Student: The target is a carboxypeptidase regulatory-like domain-containing protein from Gammaproteobacteria.

Target sequence: MMKLSIRTSLLLCALLYPISSVYSLQTAPSTFIQGHLCSQAQNGLPAPGLLISLVHPELGRSAPVFTDRHGNFTMANIPIMENPYYIEIYWGQRLIYRNSVYIPGPVQLPDLCL

Starting minibinder: GPSSLFKSSKKKAEIVIEYAKQVVYNYREEKKEGEKTPEELFEDAFFNLETLYSFLQNLYKENKGEVAEQLKKLEKIMKEFKEEYEEEELQ

Structure prediction before any mutation:
């Protein structure tokens, strides 16, 4: 059974983190992505409390964000790179999704039901 | 300052620690509300701490030495939180 209350608390933390990153005075070329995650097991209902991180061969692993109560997430301050990133999504300790993603500018990722 | 999502490993680990502290804080606040049993609240909170621990273990594997202290700190947070819960169940 999904544990809704704790995932909601983590969603609040994720929302606050991107805001803090925006106050930087100097920028290299960077962009953002947005996405929506849903649950196949729950017939497409939003999937809150999933952890998302980017991994790049040259940059390593990004700071994480979490999906909010509506299953949405935003990752900001992503350096623009010639090679694709890997996006990784965790449910608890389990890696449930990993795929390459090209991020040449702002991207709204296709909805993903996991 | 650093504006990249790919902050230093130490800063990423510090963010994880702050999330962990918030998980424990939210447990304590929700327990006061009385809408869920302490067991339900603890299981949810500890699951999220385990998620954060797994992320920090990955950072540790990738950047050994820079986050070892944060990994130990998270282990301490988890241990003390579990002890807090167990003591509450004995009352």
């Amino acid at each position: 059974m999904m544990k809704l209350s704790i995932r909601t608390s983590l969603l609040l933390c994720a929302l606050l983190y991107p805001i803090s990153s925006v106050y930087s005075l100097q920028t290299a070329p960077s962009t953002f992505i947005q996405g929506h995650l849903c649950s196949q097991a729950q017939n497409g209902l939003p999937a809150p409390g999933l952890l998302i991180s980017l991994v790049h061969p040259e940059l390593g692993r990004s700071a994480p964000v979490f999906t909010d109560r509506h299953g949405n997430f935003t990752m900001a301050n992503i350096p623009i790179m010639e090679n694709p990133y890997y996006i990784e999504i965790y449910w608890g300790q389990r890696l449930i999704y990993r795929n390459s993603v090209y991020i040449p500018g702002p991207v709204q990722l296709p909805d993903l039901c996991l | 300052g650093p504006s990249s999502l790919f902050k230093s490993s130490k800063k990423k680990a510090e963010i994880v620690i702050e999330y962990a502290k918030q998980v424990v804080y939210n447990y304590r606040e929700e327990k006061k509300e009385g809408e869920k049993t302490p067991e339900e609240l603890f299981e949810d909170a500890f699951f999220n701490l385990e998620t954060l621990y797994s992320f920090l273990q990955n950072l540790y594997k990738e950047n050994k030495g820079e986050v070892a202290e944060q990994l130990k700190k998270l282990e301490k947070i988890m241990k003390e939180f579990k002890e807090e819960y167990e003591e509450e169940e004995l009352q």

Tutor: Every structure and outcome here is a computer prediction, with no lab measurement behind it.

Student: What does alanine in place of the binder's Phe55 do?

Tutor: Phe55, in the second helix, rests against the target's Leu51, Arg61 and Pro64. The variant is predicted to bind far worse, with no reliable pose. A methyl group probably cannot cover the surface the ring does. The starting design remains the reference.

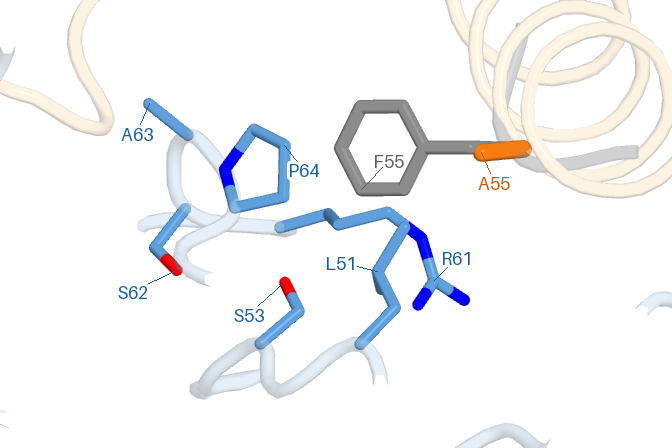
Alanine in place of Phe55, overlaid on the earlier pose near the target's Leu51, Arg61 and Pro64, with the old side chain gray, the new orange and target residues blue. The close-ups each come from a single predicted structure, whose polar contacts are dashed; the text follows the consensus of the predictions, so the two can differ.

Student: And asparagine in place of Ser3, in the binder's opening loop?

Tutor: Ser3 hydrogen-bonds through its backbone to the target's Asn77. Predicted binding improves, making this the reference. The pose shifts and Asn3 only grazes Asn77, so the contacts leave the gain unexplained.

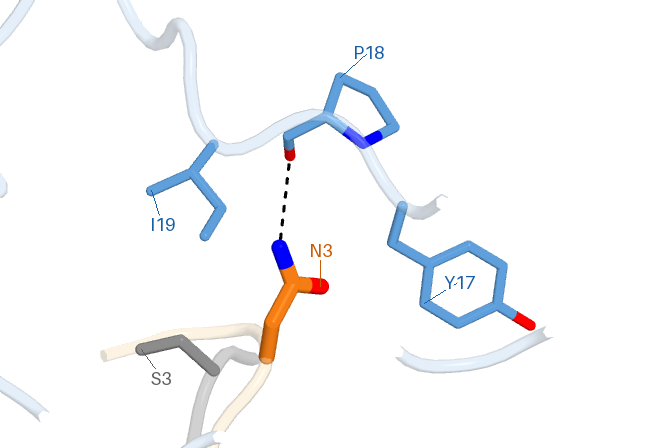
Asparagine in place of Ser3, with the old binder overlaid on the new pose, near the target's Tyr17, Pro18 and Ile19.

Student: The next step puts phenylalanine in place of both Glu18 and Leu52.

Tutor: Glu18, in the first helix, has no stable target contact; Leu52, in the second, meets the target's Phe66. The pair is predicted to bind much worse and is dropped. Phe52 still reaches Phe66, but the binder's Tyr19 loses the target's Pro64, and its Thr51 loses Phe66. Crowding is plausible, though neither mutation is isolated.

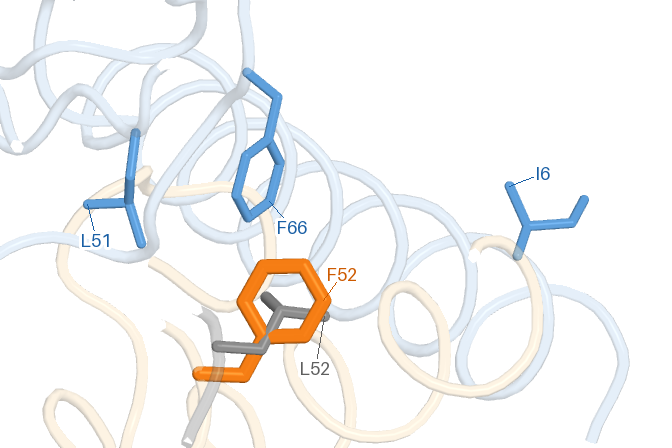
Phenylalanine in place of Leu52, near the target's Ile6, Leu51 and Phe66.

Student: What about valine in place of the loop's Ser4?

Tutor: Ser4 brushes the target's Asn77 and Pro79. Predicted binding is worse, so serine stays. The pose moves, and despite new packing by the first helix, the binder's Leu5 loses its backbone hydrogen bond to Asn77. Branched valine may disturb the loop's alignment.

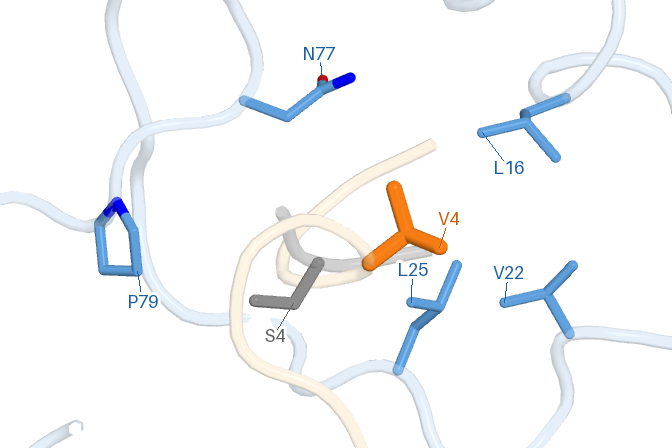
Valine in place of Ser4, with the target's Leu16, Val22, Leu25, Asn77 and Pro79.

Student: How does tryptophan in place of the binder's Phe6 fare?

Tutor: This loop residue nestles among the target's Leu54, Leu59, Gly60, Arg61, Ser62, Pro79 and Tyr85. Tryptophan is predicted to bind far worse and is discarded. No dependable pose emerges; the double ring may be too large for the pocket.

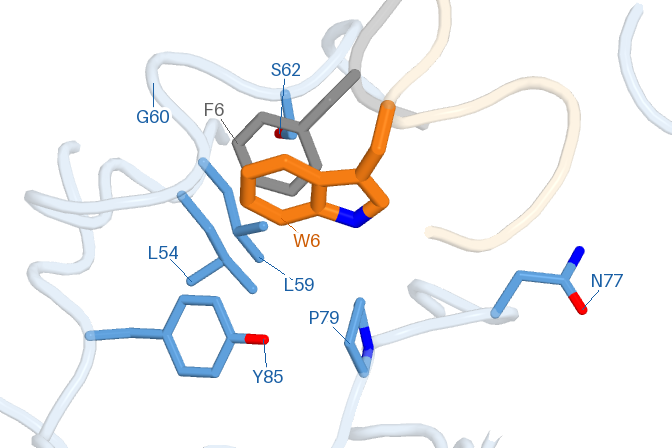
Tryptophan in place of Phe6, among the target's Leu54, Leu59, Pro79 and Tyr85.

Student: And alanine in place of Tyr19, in the first helix?

Tutor: Tyr19 lies against the target's Pro64 and Phe66 and hydrogen-bonds to Pro64's backbone. The variant is predicted to bind better and becomes the reference. Ala19 makes no lasting contact, but the binder's Ile15, Val16 and Glu33 now reach the target's Ala63, Pro64 and Arg69, respectively, the last through a salt bridge. Although some second-helix contacts go, removing bulk may let the first helix settle closer.

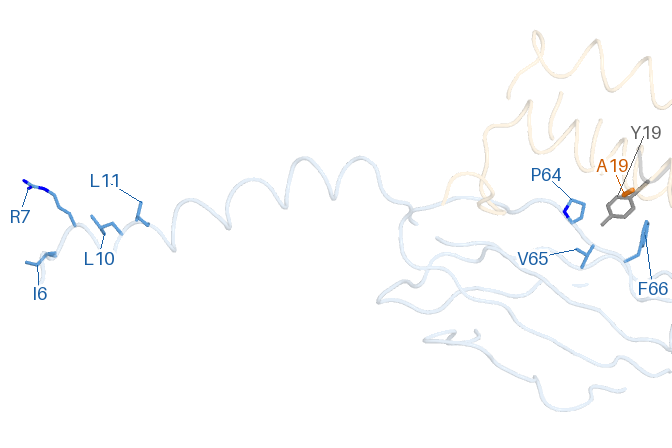
Alanine in place of Tyr19, near the target's Pro64, Val65 and Phe66.

Student: What happens with tyrosine in place of the binder's Phe6?

Tutor: Phe6 still fills the pocket around the target's Leu54 and Pro79. Predicted binding falls sharply, so phenylalanine stays. Tyr6 keeps that packing and hydrogen-bonds to Leu54's backbone, but the pose shifts and the binder's Leu5 loses its backbone bond to the target's Ala63. Accommodating the hydroxyl seems to displace the loop.

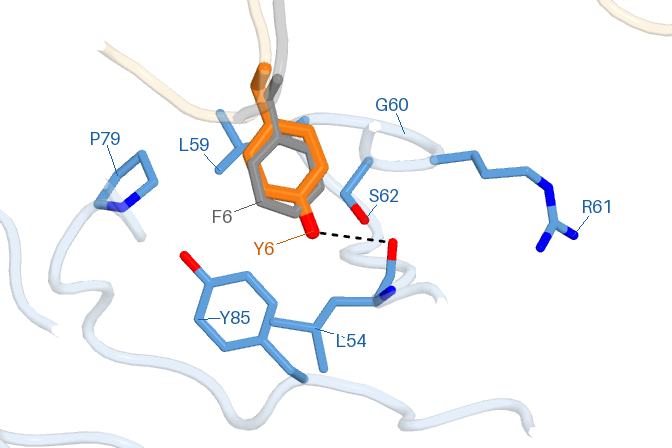
Tyrosine in place of Phe6, among the target's Leu54, Leu59, Pro79 and Tyr85.

Student: And lysine in place of the binder's Phe55?

Tutor: The ring currently touches the target's Arg61 and Pro64. Lysine is predicted to bind far worse and is set aside. It leaves both for the target's Tyr90. A flexible, positive side chain is probably a poor substitute for a flat ring beside arginine.

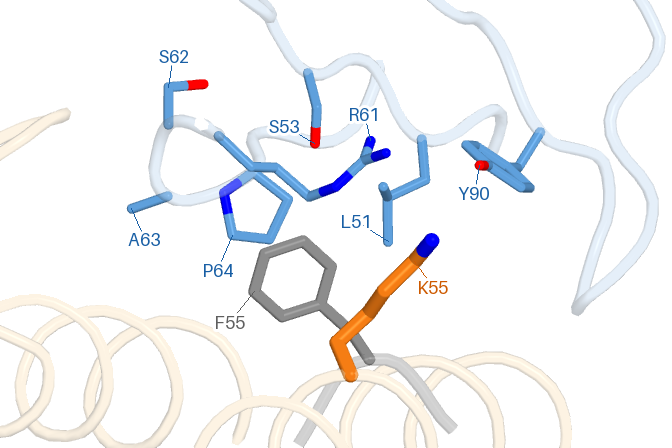
Lysine in place of Phe55, with the target's Arg61, Pro64 and Tyr90.

Student: What does isoleucine in place of the binder's Leu52 do?

Tutor: Leu52 leans on the target's Phe66. This isomer is predicted to bind much worse, leaving the reference unchanged. Ile52 still touches Phe66, and other second-helix contacts appear, but the binder's Ile15, Glu33 and Asn48 lose partners. Branching nearer the backbone may alter how the helices sit.

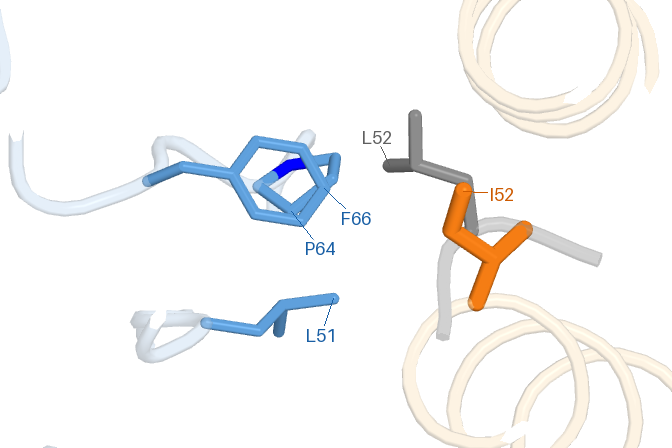
Isoleucine in place of Leu52, near the target's Leu51, Pro64 and Phe66.

Student: This step has glutamate in place of Asn48 and tyrosine in place of Phe55, both in the second helix.

Tutor: Asn48 contacts the target's Phe66, and Phe55 its Arg61 and Pro64. Together they are predicted to bind worse, and neither is kept. Glu48 only skims the target's Gly49 and Phe66. Tyr55 retains the ring contacts and hydrogen-bonds to the backbone of the target's Ser62, but the binder's Lys12, Ile15 and Val16 lose packing. That loss may outweigh the new bond, and either mutation could cause it.

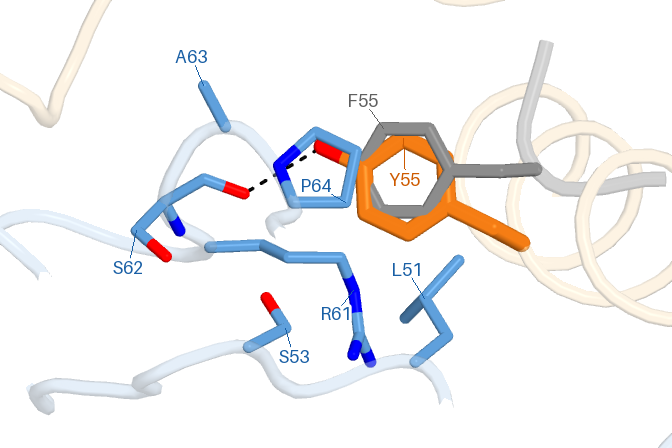
Tyrosine in place of Phe55, near the target's Leu51, Arg61, Ser62 and Pro64.

Student: What about methionine in place of the binder's Phe6, with tyrosine in place of its Thr51?

Tutor: Phe6 occupies its pocket, while Thr51, in the second helix, meets the target's Leu51, Phe66 and Gly92. The prediction is far worse binding, without a trustworthy pose, so both are dropped. Methionine may fill the pocket poorly, or tyrosine may crowd its neighbors; this step cannot separate them.

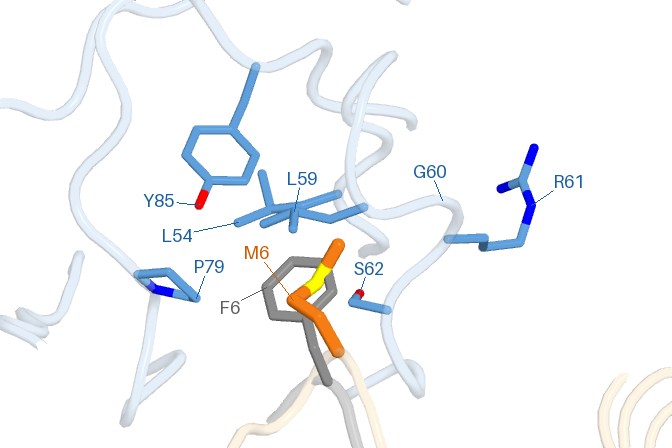
Methionine in place of Phe6, among the target's Leu54, Leu59, Pro79 and Tyr85.

Student: And tyrosine in place of Lys12, in the first helix?

Tutor: Lys12 hydrogen-bonds to the backbone of the target's Arg61 and lies along Ser62 and Ala63. Tyrosine is predicted to bind far worse, so lysine stays. No pose is convincing. A rigid ring probably cannot mimic lysine's slender reach to that backbone.

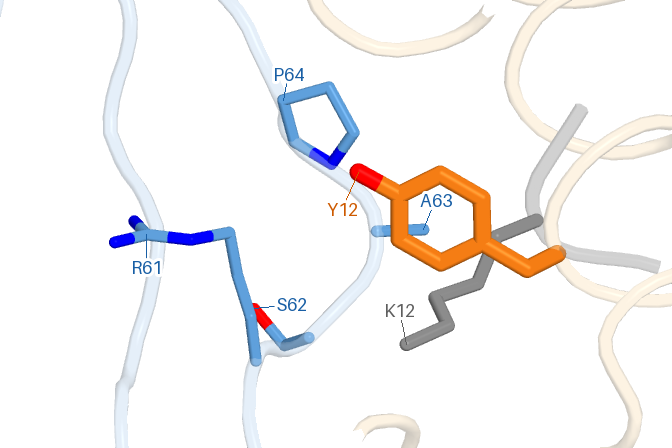
Tyrosine in place of Lys12, beside the target's Arg61, Ser62, Ala63 and Pro64.

Student: How about glutamate in place of the loop's Pro2?

Tutor: Pro2 makes only glancing contact with the target's Thr27. The variant is predicted to bind worse and is not kept. Glu2 finds no steady partner, and the contacts offer little explanation.

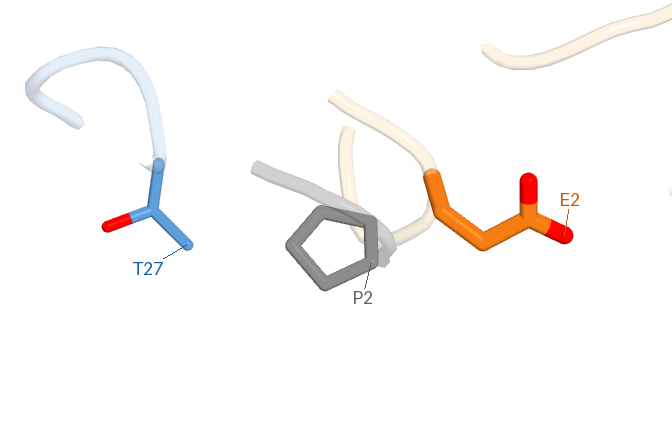
Glutamate in place of Pro2, near the target's Thr27.

Student: Now take valine in place of the binder's Leu5, with arginine in place of its Gln22.

Tutor: Leu5 touches the target's Ser62 and Met75 and forms backbone-to-backbone hydrogen bonds with Ala63 and Asn77. Gln22, in the first helix, has no regular target contact. This pair is predicted to bind better and becomes the reference. Val5 preserves all of leucine's contacts, Arg22 adds none, and the binder's Lys12 loses Ser62. Valine's preference for extended backbones may suit this strand-like pairing, but neither mutation can be credited alone.

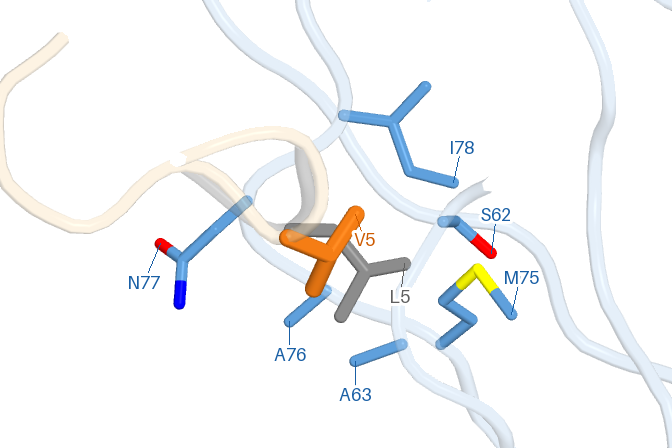
Valine in place of Leu5, beside the target's Ser62, Ala63, Met75 and Asn77.

Student: What about glutamate in place of the binder's Asn3, with tryptophan in place of its Asn48?

Tutor: Asn3 grazes the target's Asn77, and Asn48 rests on its Phe66. Predicted binding is much worse, so both asparagines stay. Glu3 makes a backbone hydrogen bond to Asn77, while Trp48 moves to the target's Gly49. Some contacts appear, but the binder's Ile15, Val16 and Val23 lose theirs. Tryptophan might push the first helix away, though glutamate could contribute.

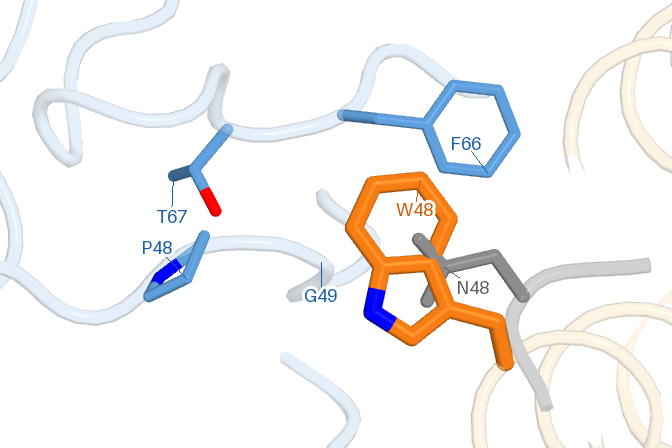
Tryptophan in place of Asn48, near the target's Pro48, Gly49, Phe66 and Thr67.

Student: And valine in place of the binder's Ser4, on the present reference?

Tutor: Ser4 still lightly touches the target's Asn77 and Pro79. This time the variant is predicted to bind far worse, with no credible pose, and is dropped. Again, valine may interfere with the neighboring backbone pairing.

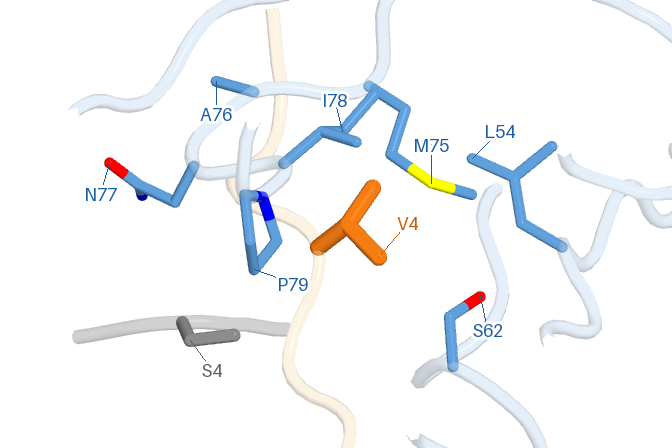
Valine in place of Ser4, overlaid on the earlier pose near the target's Met75, Asn77 and Pro79.

Student: Which design comes out best overall?

Tutor: The one carrying Asn3, Val5, Ala19 and Arg22. It is predicted to bind far better than the start, with a confidently modelled interface.

Its sequence: GPNSVFKSSKKKAEIVIEAAKRVVYNYREEKKEGEKTPEELFEDAFFNLETLYSFLQNLYKENKGEVAEQLKKLEKIMKEFKEEYEEEELQ

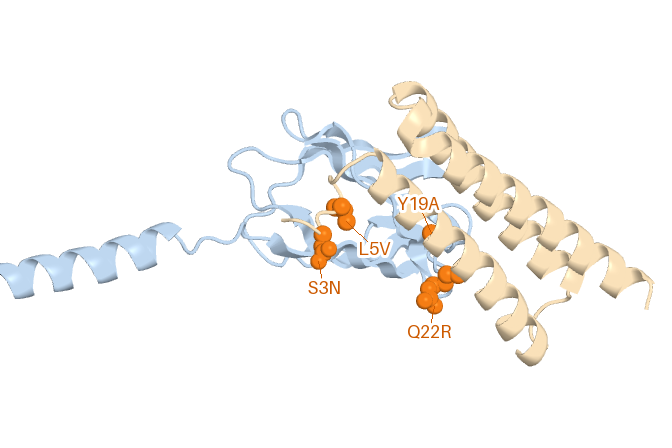
The final complex, with the target pale blue, the binder pale orange and side chains that differ from the start as orange spheres.

Student: So what does this target want from a binder?

Tutor: The predictions favor a loop that pairs with the backbone of the target's Ala63 and Asn77, using valine or leucine at binder position 5, followed by phenylalanine at 6 in the pocket lined by the target's Leu54, Leu59, Pro79 and Tyr85.

In the first helix, they favor Lys12 reaching the backbone of the target's Arg61, and a small residue at 19, with the binder's Ile15, Val16 and Val23 covering the target's Ala63, Pro64 and Phe66. In the second, they favor Leu52 against the target's Phe66, alongside the binder's modestly sized Asn48 and Thr51, and Phe55 against the target's Arg61 and Pro64.

They disfavor valine at binder position 4, larger rings at 6, tyrosine at 12, isoleucine at 52, and alanine or lysine at 55. Extra bulk at 48, 51 or 52 is also suspect, though it appears only in paired mutations. An added hydrogen bond is no guarantee of better predicted binding when neighboring contacts are lost.